Mutating a minibinder against a CopG family regulator

The target was a CopG family transcriptional regulator from Oscillatoriales.

Target sequence: MKSQKSSIQASCPPTTPEKIASVGTKRMSVTLTREVREMLEFLADSQGISQNEALRKAIATEAYFHKQIKQGSTVLVVGSDESVKEVVFR

Starting binder: DDMELVIRIIILVAAYLFPDAGGPDEPTIDAEIKEYEYGDKYLYEPFVKAKNGNEGEFYIVISEDEDGNDIPDVFFSRKDALDFLLNN

Computed backbone of the complex, before any changes:
């Protein structure tokens, strides 16, 4: 009975480092709205940057507003005519 | 929920990967997301598939700053994501 790790000892296949632990797998479906699909190209063109740079900026912006909303803040846009609009994230 | 930010990032990256969604209907992208943890960080490995058969794989590392805010970094190679995860 004490096979001393009858598990495959000397010829073990490569394994994931023990410090990186699997949590699980999730499955979902998402819908790409026309607005989102067109946004990236618009942002890249208007700023004179690559789409990859525009993507990375968009991700950073999402993270920033996610933080602010999580902390209870409201996001406002103030126009040059002093109009104020609330940005609602869903 | 911890997944809210990750889902929004997946939508943005999918829009980058599949700019030609086509047709009058908005396309559905199927995602399978493997999740790992390492210290204070999380690694997400989304695999996304569009109806037209196009597939994409990318990697999101979520770190936390001193104030408890999530900081995302996106990679398109597993090697780069793992290098970042293990060295930062």
């Amino acid at each position: 009975m004490k096979s001393q790790k009858s598990s495959i000892q000397a010829s073990c296949p490569p394994t994931t480092p023990e410090k990186i632990a699997s949590v699980g797998t999730k499955r979902m479906s998402v819908t790409l709205t026309r607005e989102v699909r067109e946004m990236l190209e618009f942002l890249a063109d208007s700023q004179g940057i690559s789409q990859n740079e525009a993507l990375r900026k968009a991700i950073a912006t999402e993270a920033y507003f996610h933080k602010q909303i999580k902390q209870g803040s409201t996001v406002l846009v103030v126009g040059s005519d002093e109009s104020v609009k609330e940005v609602v994230f869903r | 929920d911890d997944m809210e930010l990750v889902i929004r990032i997946i939508i943005l990256v999918a829009a980058y990967l599949f700019p030609d969604a086509g047709g009058p209907d908005e396309p559905t992208i199927d995602a399978e997301i493997k999740e790992y943890e390492y210290g204070d960080k999380y690694l997400y490995e989304p695999f996304v598939k569009a109806k037209n058969g196009n597939e994409g794989e990318f990697y999101i590392v979520i770190s936390e700053d001193e104030d408890g805010n999530d900081i995302p970094d996106v990679f398109f190679s597993r090697k780069d994501a793992l290098d970042f995860l293990l060295n930062n």

All structures and effects on binding are computed rather than measured, and may be mistaken.

Round 1 made A31M+E35H+F76L in the starting binder, the first parent. A31 and E35 paired backbones with the target strand at M28, V23 and G24, while F76 grazed target N52, L55 and R56. Predicted affinity was far lower. No reliable bound arrangement emerged, so the cause could not be traced.

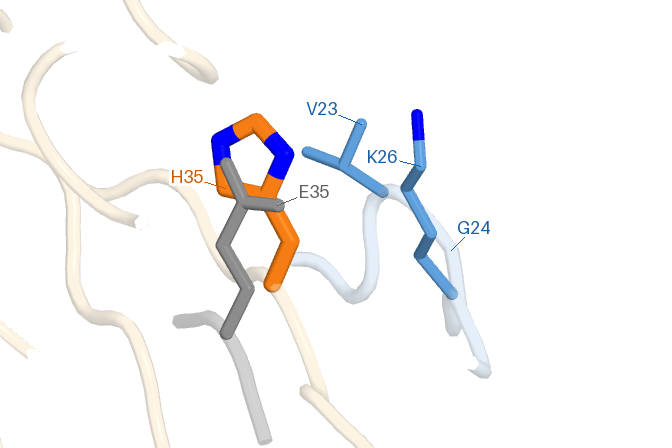
E35H beside target V23, G24 and K26, with the old side chain gray, the new one orange and target residues blue. Here and below, any dashes link polar atoms that lie close in one sampled model; the text follows the consensus of the predictions, so the two can differ.

Round 2 tried L12M+Y36M. Helical L12 lay against target A58 and I59, and strand residue Y36 against target I20, A21 and S22. The ranking hardly moved, and the parent stayed. Both methionines kept those contacts, and M12 reached target E62, suggesting that flexible hydrophobic chains could substitute here.

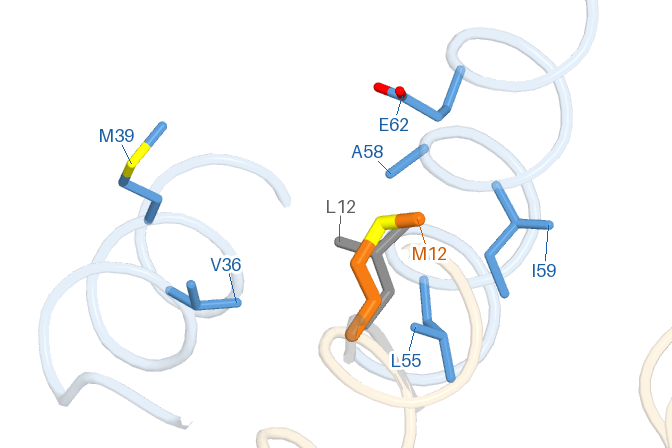
L12M among target L55, A58, I59 and E62.

In round 3, V13F+A31Y+E35V altered a helix contact with target L55 and two positions paired with the target strand. The variant ranked far lower. The pairing survived, but binder L5 lost target A63, and binder L12 lost A58 and I59. The added aromatic bulk may have displaced the helix.

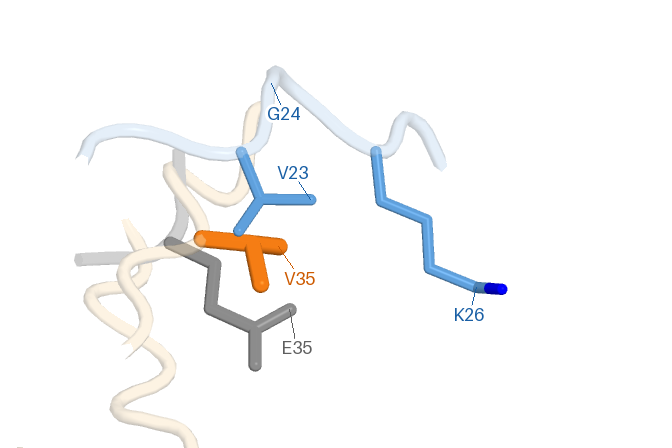
E35V beside target V23, G24 and K26.

Round 4 combined E26D+V74W+L85V. E26 touched target T33 and L85 touched target I20; V74 rested on target I59, its backbone hydrogen-bonded to R56. The modelled interface deteriorated sharply. D26 had no stable partner, and W74 reached target L55 but lost the hydrogen bond, while binder V13 lost L55. Tryptophan may have crowded this patch.

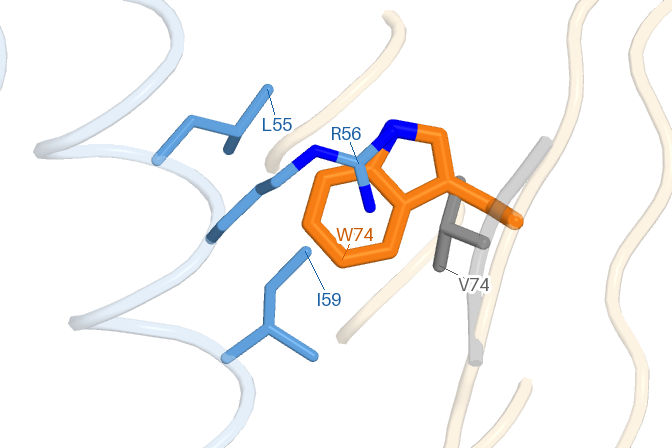
V74W near target L55, R56 and I59.

Round 5, E4S+V74I, revisited V74 and changed a helix residue that only brushed target H66. Predicted affinity was lower. I74 kept the bond to target R56 and added L55, while S4 remained peripheral. As with tryptophan, extra reach brought no evident benefit, though neither replacement was tested alone.

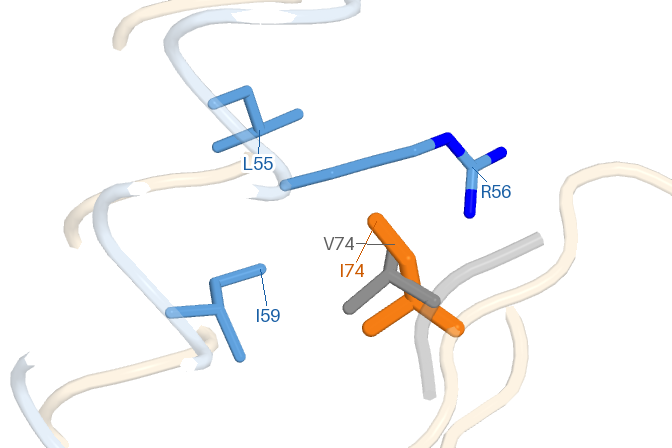
V74I near target L55, R56 and I59.

Round 6 introduced N69Q+D70N. N69 touched target K67 and hydrogen-bonded to Q71, and D70 formed a salt bridge with target K70. By the model, this variant was less likely to bind. Q69 kept only the K67 contact, and neutral N70 lost the bridge. Either missing polar interaction could have contributed.

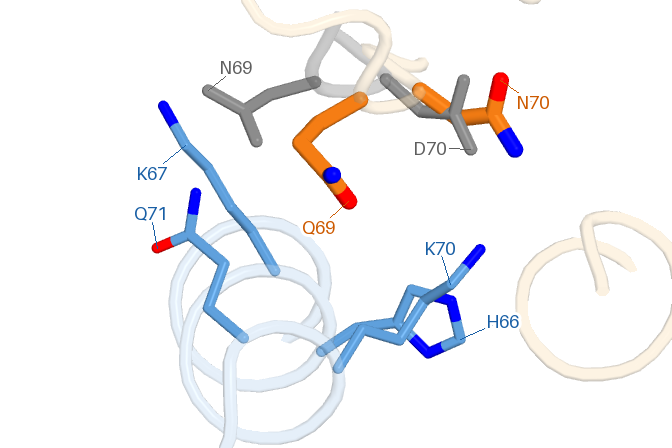
N69Q and D70N near target K67, K70 and Q71.

Round 7 replaced two prolines with P24E+P27L. Loop residue P24 had no lasting target contact, whereas P27, early in the strand, lay against target L32 and paired with its backbone. The modelled interface improved, and this became the parent. L27 kept the pairing, the E24 backbone bonded to target R34 and R37, and binder D25 gained a backbone bond and salt bridge with R34. Removing the rigid rings probably let the loop settle against these arginines.

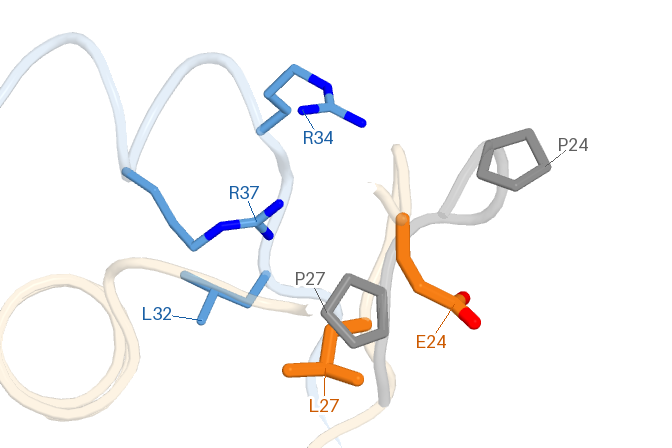
P24E and P27L beside target L32, R34 and R37.

Round 8 applied I11Y+E24W+E35N. Helical I11 touched target V30, E24 bonded to the two arginines, and E35 now formed a salt bridge with target K26. The result ranked below the parent. Y11 additionally reached target L32 and V36, but W24 lost its hydrogen bonds and N35 lost the bridge. These polar losses may have outweighed the added packing.

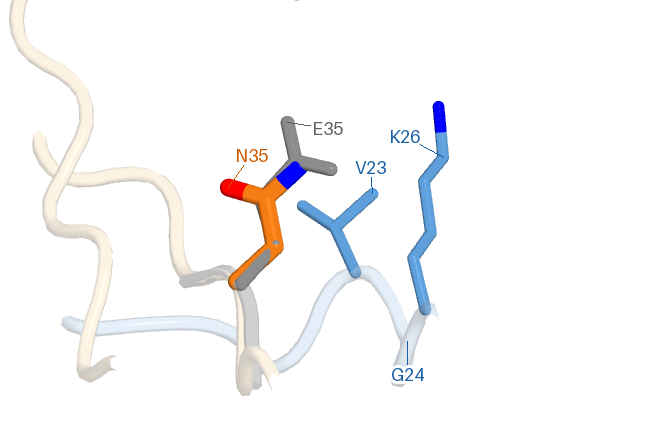
E35N beside target V23, G24 and K26.

Round 9 tested E4K+L27M+E37A. E4 skimmed target H66, L27 paired with target L32, and E37 paired with target A21 while touching V23. Predicted affinity was essentially unchanged, so the parent remained. K4 had no settled contact and A37 lost V23, but both backbone pairings persisted, probably because they depended little on the side chains.

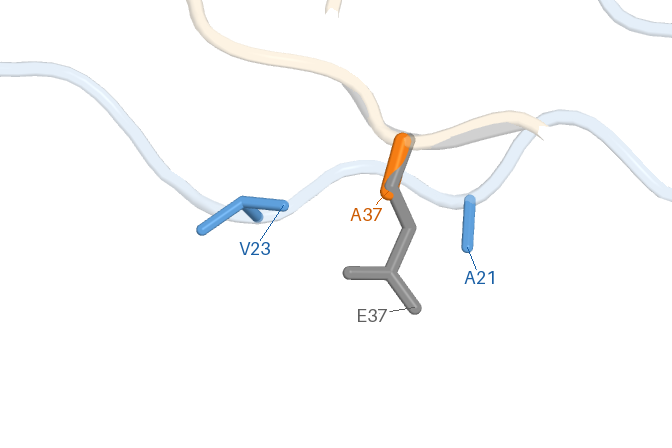
E37A beside target A21 and V23.

In round 10, L27R+K34L+E35R changed three strand positions: L27 paired with target L32, K34 scarcely met target G24 and T25, and E35 bridged to target K26. The modelled interface deteriorated. R27 reached target R37 and L34 settled on T25, but the bridge disappeared, as did the bond from binder G23 to target R34. Placing arginines beside positive target residues plausibly introduced repulsion.

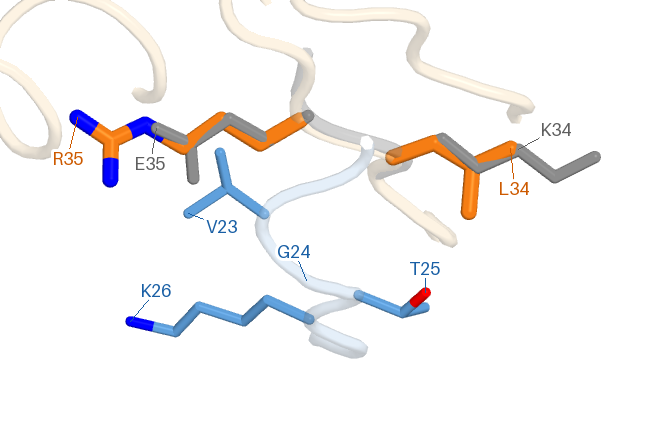
K34L and E35R along target V23, G24, T25 and K26.

Round 11 made D1S+I7E+E37K. Terminal D1 had no consistent partner, helical I7 lay on target M28, and E37 met target A21 and V23. The model judged this design more likely to bind, and it became the parent. S1 grazed target K26, E7 touched both M28 and V30, and K37 kept only the backbone pairing. These modest shifts did not clearly explain the gain or single out a mutation.

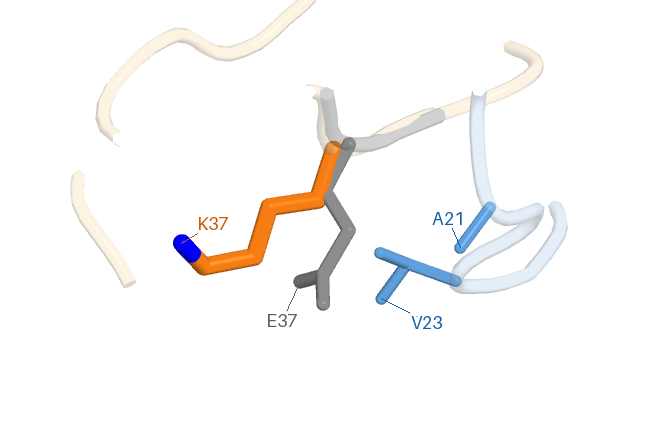
E37K beside target A21 and V23.

Round 12 brought M3I+Y16L+G23D. In the helix, M3 touched target K26, and Y16 lay among target L40, Q51, N52 and L55; the backbone of loop residue G23 bonded to target R34. Predicted affinity fell steeply. I3 added target M28, but L16 lost N52, D23 lost its hydrogen bond, and binder V74 lost its bond to target R56. Leucine may have underfilled the tyrosine site, and the loop may have needed glycine's flexibility.

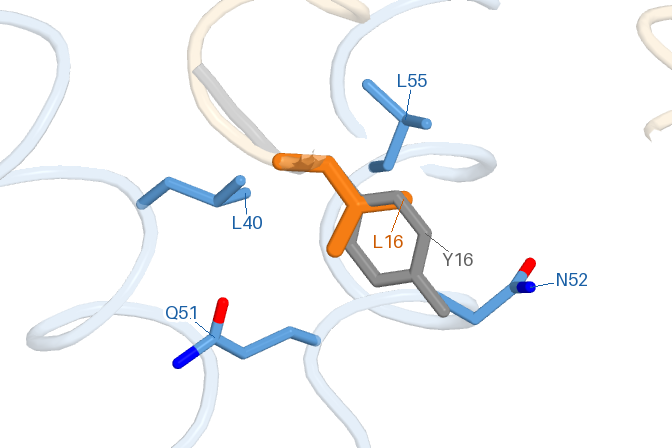
Y16L among target L40, Q51, N52 and L55.

Round 13 tried L82I+L86I in the second helix, where L86 rested on target I20 and L82 only approached it. The variant ranked level with the parent, which was retained. Both isoleucines touched I20, suggesting that this hydrophobic contact tolerated either shape.

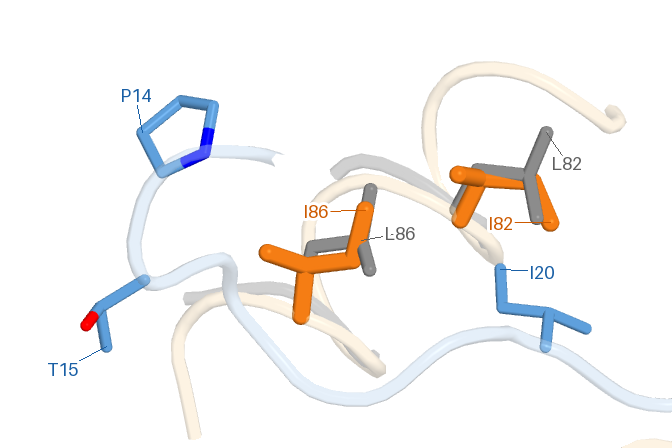
L82I and L86I near target P14, T15 and I20.

In round 14, I9W+P72L changed a helix residue and a strand residue that both lay on target I59, with P72 also touching A63. The variant was much less likely to bind, by the model. W9 kept I59, but L72 barely reached it, and binder L5 and R8 lost packing against target E62, A63 and H66. The larger side chains probably pushed these surfaces apart.

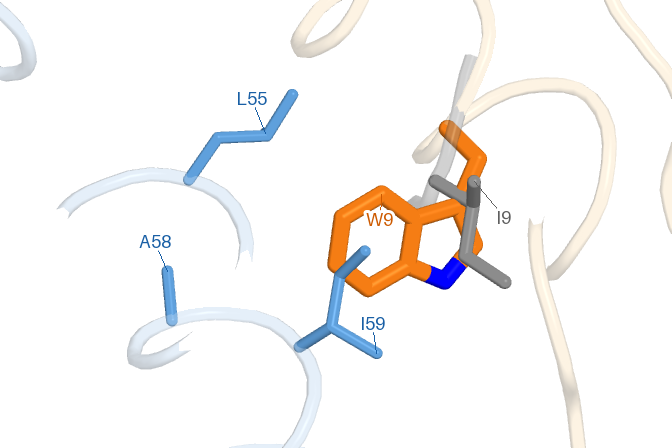
I9W near target L55, A58 and I59.

Round 15 combined D2Q+V13I+D30W. D2 hydrogen-bonded to target H66 and formed a salt bridge with K70, V13 touched target L55, and D30 bonded to target S29. The design ranked lower. I13 gained target I59, but neither Q2 nor W30 preserved its aspartate's bonds, a loss that extra hydrophobic contact perhaps could not repay.

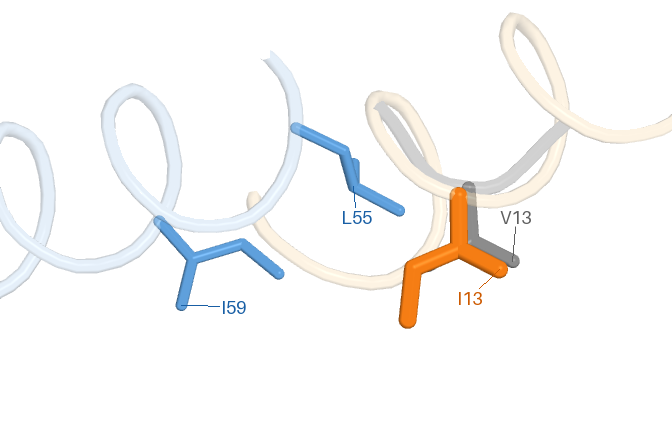
V13I beside target L55 and I59.

Round 16 made R8K+L27K. Helical R8 formed a salt bridge with target E62 and bonded to the backbone of target R90, while L27 paired with target L32. The modelled interface was about as good as before, and the parent stayed. K8 kept the bridge and exchanged R90 for H66, and K27 kept the pairing. Conserving the charge at position 8 apparently sufficed.

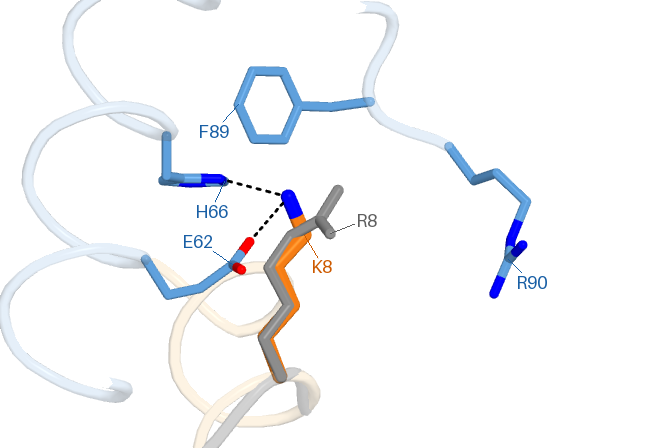
R8K near target E62, H66, F89 and R90.

The best design was the parent from round 11, carrying D1S+I7E+P24E+P27L+E37K. It ranked far above the start, with a confidently predicted interface.

Final binder: SDMELVERIIILVAAYLFPDAGGEDELTIDAEIKEYKYGDKYLYEPFVKAKNGNEGEFYIVISEDEDGNDIPDVFFSRKDALDFLLNN

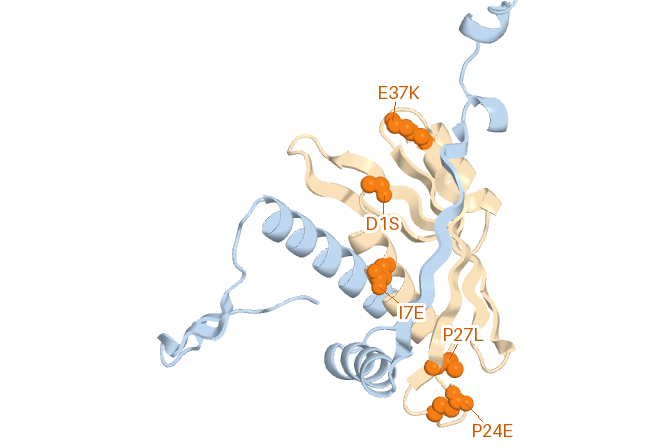
The final complex, with the target pale blue, the binder pale orange and side chains changed from the start as orange spheres.

The predictions favor a binder whose strand, from position 27 to 37, pairs with the target backbone between L32 and A21. Side chains at binder positions 27 and 37 could vary. The preceding loop fared best with G23, E24 and D25 against target R34 and R37, and without prolines at 24 and 27.

They also favor modest hydrophobic side chains at binder positions 9, 12, 13, 72 and 74 against target L55, A58 and I59, tyrosine at 16, and aliphatic residues in the second helix against target I20. The preferred polar partners are binder D2 for target H66 and K70, D30 for target S29, E35 for target K26, and a positive residue at binder position 8 for target E62. Large aromatics near target L55 and I59, and loss of these polar pairs, appear best avoided, although every mutation was judged in combination with others.